Student: What surface does this minibinder cover on its target, a bacterial YcfA family protein?

Target: MPKLKRLSGREVVVFCEQYDFKVSRQKGSHINLTRLASGNKQVVTIPNHKEIDRGTLHNIFKKLLSFISETELRKFFYTGN

Starting binder: MTRKERLIRSFRRRHRELARLGGEDEEEAEEELEGAVDQGRDMSSDQMEKFFTDYLADHEAEAKRKAAARAAASQ

Predicted complex (target, then binder):
Amino acid sequence: MPKLKRLSGREVVVFCEQYDFKVSRQKGSHINLTRLASGNKQVVTIPNHKEIDRGTLHNIFKKLLSFISETELRKFFYTGN
Amino acid sequence: MTRKERLIRSFRRRHRELARLGGEDEEEAEEELEGAVDQGRDMSSDQMEKFFTDYLADHEAEAKRKAAARAAASQ
Repeated sequence: MPKLKRLSGREVVVFCEQYDFKVSRQKGSHINLTRLASGNKQVVTIPNHKEIDRGTLHNIFKKLLSFISETELRKFFYTGN
Repeated sequence: MTRKERLIRSFRRRHRELARLGGEDEEEAEEELEGAVDQGRDMSSDQMEKFFTDYLADHEAEAKRKAAARAAASQ
């Protein structure tokens, strides 16, 4: 069964930047990513931790489903094996 | 009022206070606030509290640095 990967905040930020999110602000360990899509501003906050808490990472995945295709998100967030 | 609703209410109030302390643009601060609230809604109450607490600690440190810089610049 696919499992949620162990990901750092930096890895998630780099992934989101591939989908046109930009760092709009960093507040200590919290990074705000913003993307303008068809006049709608999309915002997500990523804790810049070495390993994001599993529950928090899952919530970020669910948030990003509103903005990025499930297929691409699963390839990044979940194991293939 | 549920625990999550209390956490969100407290978060909105504190976020706005810190945005003012930091001299942030009001509209941009409200967009950041609403994004964080929306992101937190799907968390458990414990995860939401941790997320908001950690977020506000970083926001407060930044706001205090900005306020101190403004005070120094008025010298």

Tutor: It covers the target's strands bearing R25, K27, K41 and T45, a loop at G28 and S29, and a helix around N59, mainly using its own second and third helices. All structures and binding outcomes here are computed predictions, not measurements.

Student: The starting design is our first template, the running best on which each trial builds. What does D54S+H59M do in helix 3?

Tutor: The score is about level, so the template stays. Binder position 54 only grazes target H30 either way, while methionine loosens the contact binder H59 has with target K27. Neither original side chain seems essential.

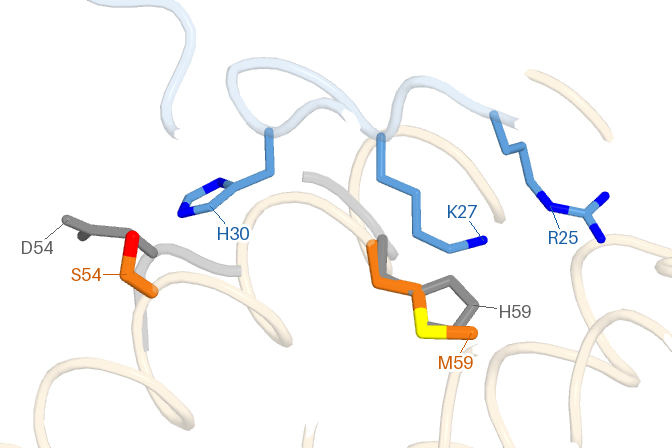
D54S+H59M near target R25, K27 and H30, with old side chains gray, new ones orange and target residues blue. Only one of the repeated predictions is pictured each time, with dashes for its possible hydrogen bonds; the text goes by what most predictions agree on, which may be fewer bonds.

Student: And Q47N+F51I, in the same helix?

Tutor: That pair is inferior by the score. The shorter asparagine loses the hydrogen bond to target N59, and isoleucine rests against target T56 instead of T45. Binder Q39 gains a backbone hydrogen bond to N59, apparently too little compensation.

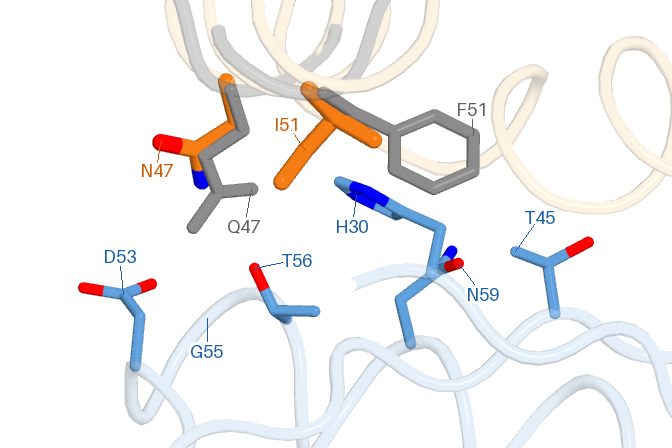
Q47N+F51I with target T45, T56 and N59.

Student: What about Q39T+D54H?

Tutor: It is inferior by the score. Binder Q39, in helix 2, lies against target T45 and hydrogen-bonds to its backbone, while binder D54 only skims target H30. Threonine may lack glutamine's reach, but the variant cannot be placed reliably, and either replacement could be responsible.

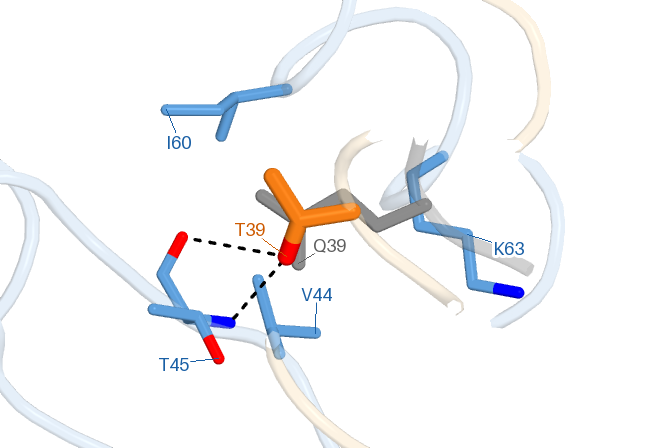
Q39T with target V44, T45, I60 and K63.

Student: How does H15Y, in helix 1, fare?

Tutor: It roughly ties with the template and is not kept. Tyrosine hydrogen-bonds to target K27, which histidine only brushes, so an added bond need not bring a gain.

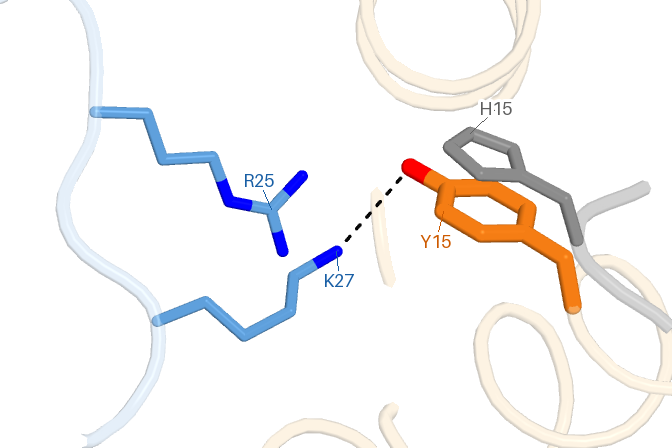
H15Y beside target R25 and K27.

Student: What comes of D42L+Q47E?

Tutor: This trial is superior by the score and becomes the template. In helix 2, aspartate hardly meets the target, whereas leucine lies against target K62 and K63 and hydrogen-bonds to K62 through its backbone. Lysine's long hydrocarbon stem plausibly suits a nonpolar neighbor. Binder E47 keeps the bond to target N59 and adds negative charge, so the credit may be shared.

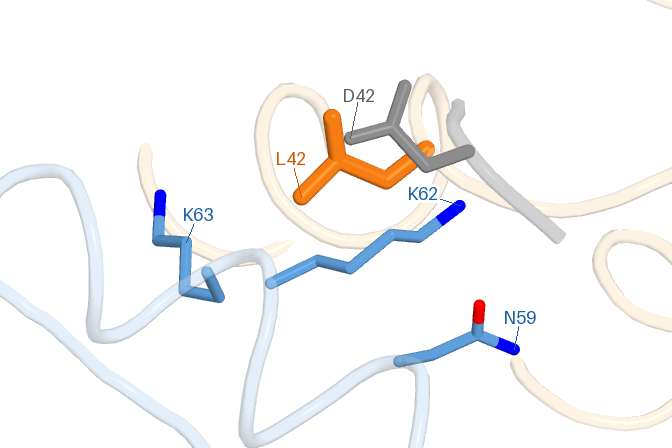
D42L with target N59, K62 and K63.

Student: And K66R, in helix 3?

Tutor: By the score it is superior, and it carries forward. Both lysine and arginine put a positive charge near target R25, so the contacts do not explain the gain.

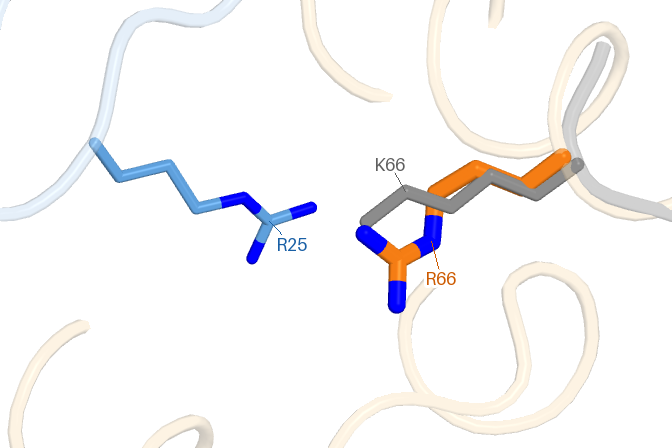
K66R beside target R25.

Student: What happens with E24D+Q39L?

Tutor: The result is far inferior by the score. In the binder's loop, D24 keeps the salt bridge to target R25 but loses the packing. Leucine's side chain cannot hydrogen-bond to the backbone of target T45 and settles against N59 instead. Binder M43 and E47 lose their hold on N59, and L42 its bond to target K62, suggesting a disruption that new contacts elsewhere cannot offset.

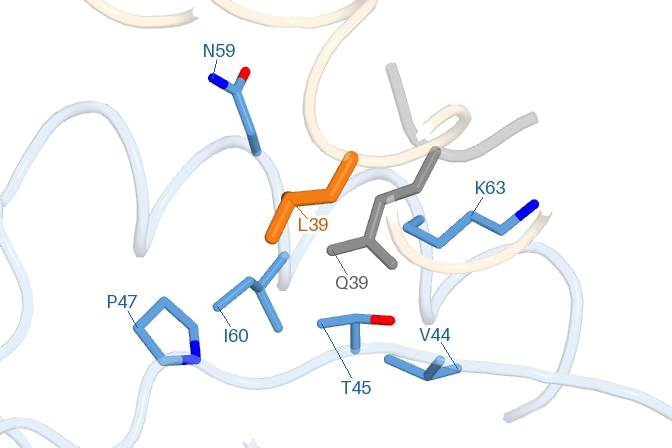
Q39L with target T45, N59 and K63.

Student: How about L42Y+D58V?

Tutor: It is inferior by a wide margin. Tyrosine preserves leucine's contacts and adds a hydrogen bond to target S66. Valine, in helix 3, still sits against the target but gives up aspartate's hydrogen bonds to target S29 and H30. That loss is the likelier cause, though the pair does not isolate it.

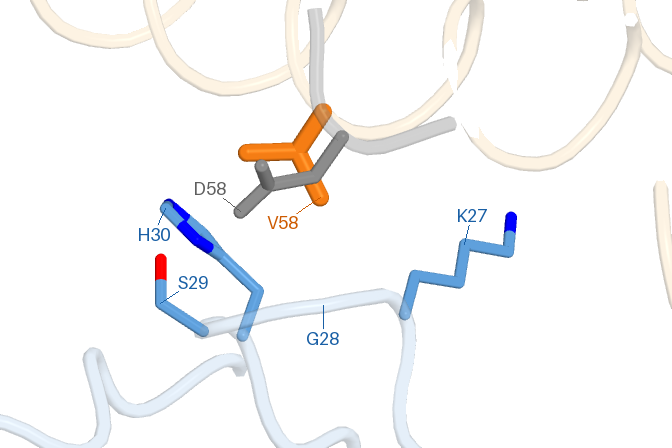
D58V with target K27, G28, S29 and H30.

Student: What does E47R+Y55H do in helix 3?

Tutor: The score rates it far inferior. Arginine loses the hydrogen bond to target N59, while histidine meets target H30 in place of tyrosine's partners, K27 and T45. The whole binder shifts, and its Q39 bond to T45 and E31 bridge to target K41 disappear. Reversing a charge against this basic surface may contribute.

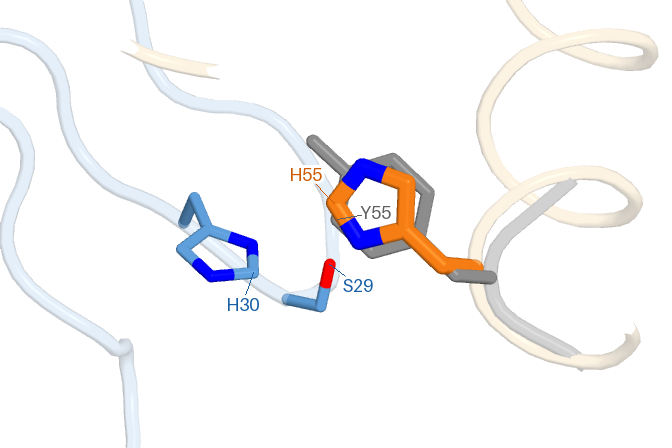
Y55H near target S29 and H30, with the old binder overlaid on the new pose.

Student: And E32W+M43N?

Tutor: That design is far inferior by the score. In the template, helix 2's E32 forms salt bridges with target R25 and K27, and the loop's M43 leans on target N59. The variant has no dependable modeled arrangement, so lost charge, added bulk and lost packing are only possible causes.

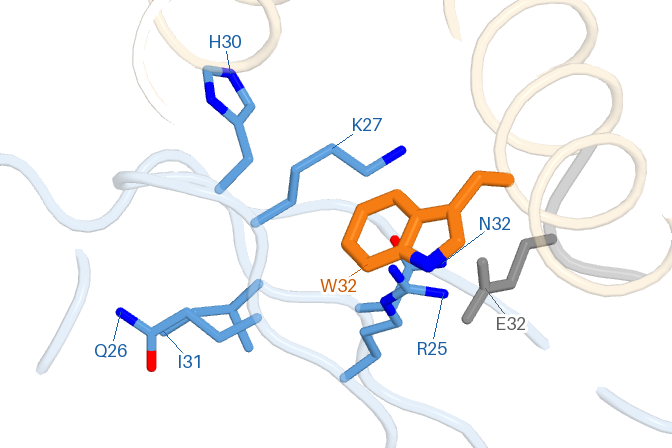
E32W with target R25, K27 and N32.

Student: What about E32Y alone?

Tutor: It too is far inferior by the score. Tyrosine hydrogen-bonds to target S24 and lies against R25 and N32, but the salt bridges go, as does binder Y55's bond to target K27. This basic patch appears to prefer a carboxylate to an aromatic ring.

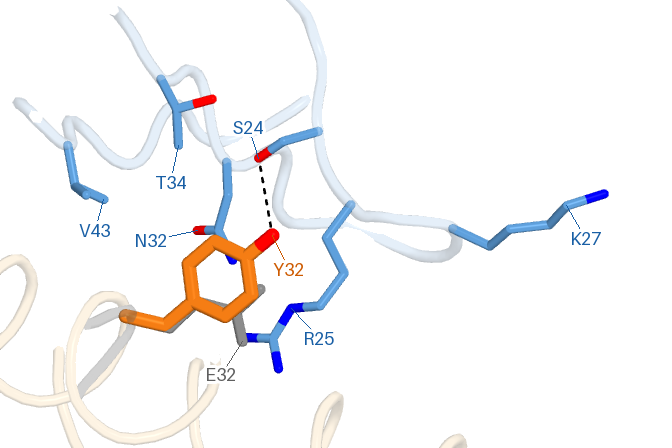
E32Y with target S24, R25, K27 and N32.

Student: How does A36L+E62D turn out?

Tutor: It is far superior by the score, and both replacements join the template. In helix 2, leucine reaches target T45, where alanine has no lasting contact. In helix 3, aspartate forms a salt bridge with target R25 and rests against K27, whereas glutamate only skims R25. Binder E24 also gains a bridge to K27, and E32 trades its R25 bridge for a hydrogen bond to target N32. Filling space and rearranging charge pairs could both help.

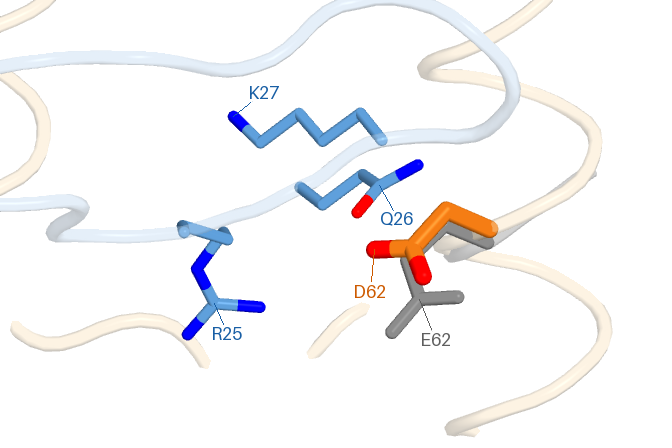
E62D with target R25, Q26 and K27.

Student: What does H15F do?

Tutor: By the score, it is far inferior. Either ring only grazes target K27. Elsewhere, binder F51 leaves target T45, and binder Q39 moves its packing from target V44 to T45. The local contacts do not explain the drop, and since tyrosine is tolerated on an earlier template, ring size alone is a poor explanation.

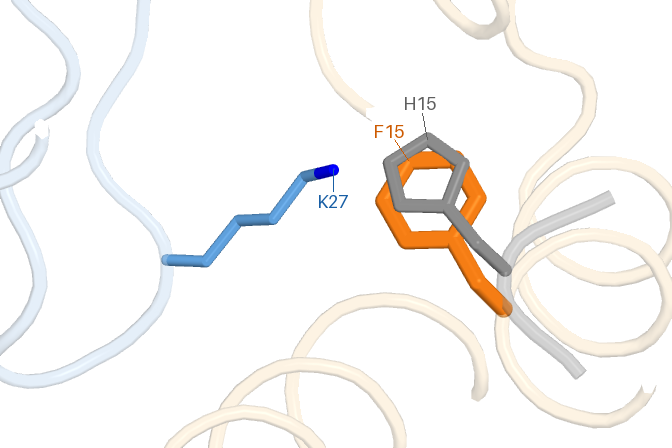
H15F beside target K27.

Student: And M43A+D54I?

Tutor: This pair proves far inferior by the score. Alanine gives up methionine's packing against target N59, and binder E47 loses its bond there too. Isoleucine sets a nonpolar group against charged target D53. Either could hurt, since the earlier tolerance of serine at binder position 54 says little about isoleucine.

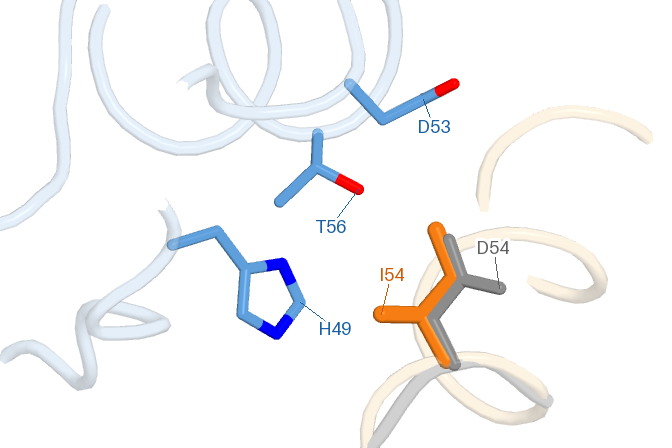
D54I near target H49, D53 and T56, with the old binder overlaid on the new pose.

Student: What comes of Y55R+D62L, in helix 3?

Tutor: The variant is far inferior by the score. In the template, Y55 hydrogen-bonds to target K27 and N32 and lies against K27, H30 and T45, while binder D62 forms a salt bridge with target R25. Arginine brings positive charge toward this basic patch and leucine removes a negative one, so both are plausibly harmful. The modeled placement is too uncertain to show what either new side chain does.

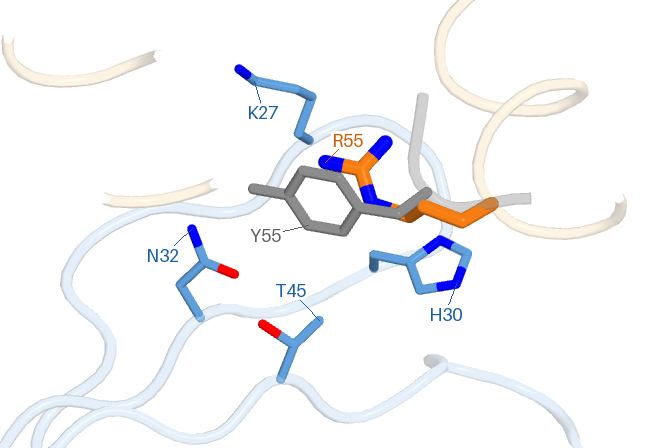
Y55R with target K27, H30, N32 and T45.

Student: What about E32D+G35S, in helix 2?

Tutor: It comes out inferior by the score. Aspartate bridges to target R25 and K27 and keeps the bond to N32, while serine presses against target V43, which glycine hardly reaches. However, binder E24, E31 and Q39 lose packing against target R25, K41 and V44, respectively, which may outweigh those local gains.

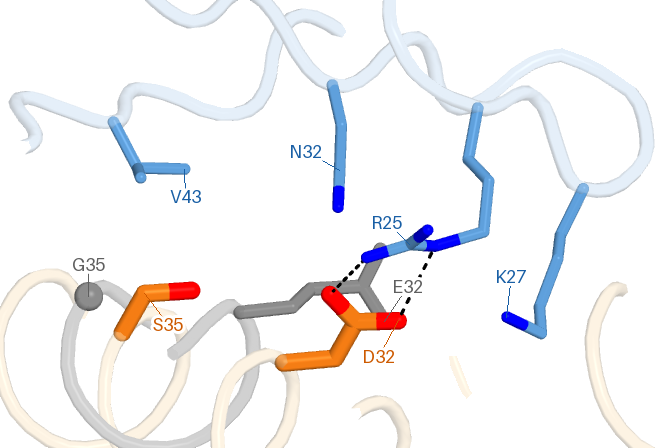
E32D+G35S with target R25, K27, N32 and V43.

Student: Which design is best overall?

Tutor: It is the one carrying A36L+D42L+Q47E+E62D+K66R, which is far superior to the start by the score and has a confidently predicted interface.

Final binder: MTRKERLIRSFRRRHRELARLGGEDEEEAEEELEGLVDQGRLMSSDEMEKFFTDYLADHEADAKRRAAARAAASQ

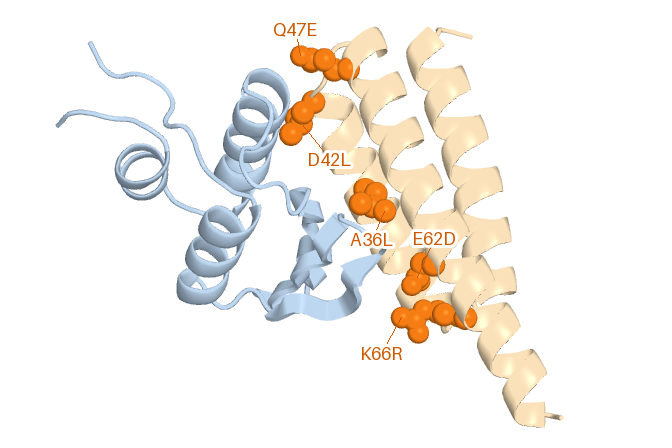
The whole final complex, with the target pale blue, the binder pale orange and the side chains that differ from the start as orange spheres.

Student: So what does this target want from a binder?

Tutor: The predictions favor acidic side chains facing its basic strands: binder E24, E32 and D62 around target R25 and K27, and binder E31 at target K41. They also favor hydrogen-bonding groups of suitable reach, with binder Q39 at the backbone of target T45, E47 at target N59, Y55 at target K27 and N32, and D58 at target S29 and H30. Nonpolar side chains complete the modeled interface: binder L36 and F51 against target T45, M43 against target N59, and L42 along target K62 and K63. Arginine is preferred to lysine at binder position 66, for no evident reason.

On the binder, the predictions argue against an aromatic ring at 32 and phenylalanine at 15. They also disfavor designs with positive charge at 47 or 55, nonpolar side chains at 39, 54, 58 or 62, or shorter ones at 39, 43 or 47, although those lessons come from paired replacements and are less certain for any single position.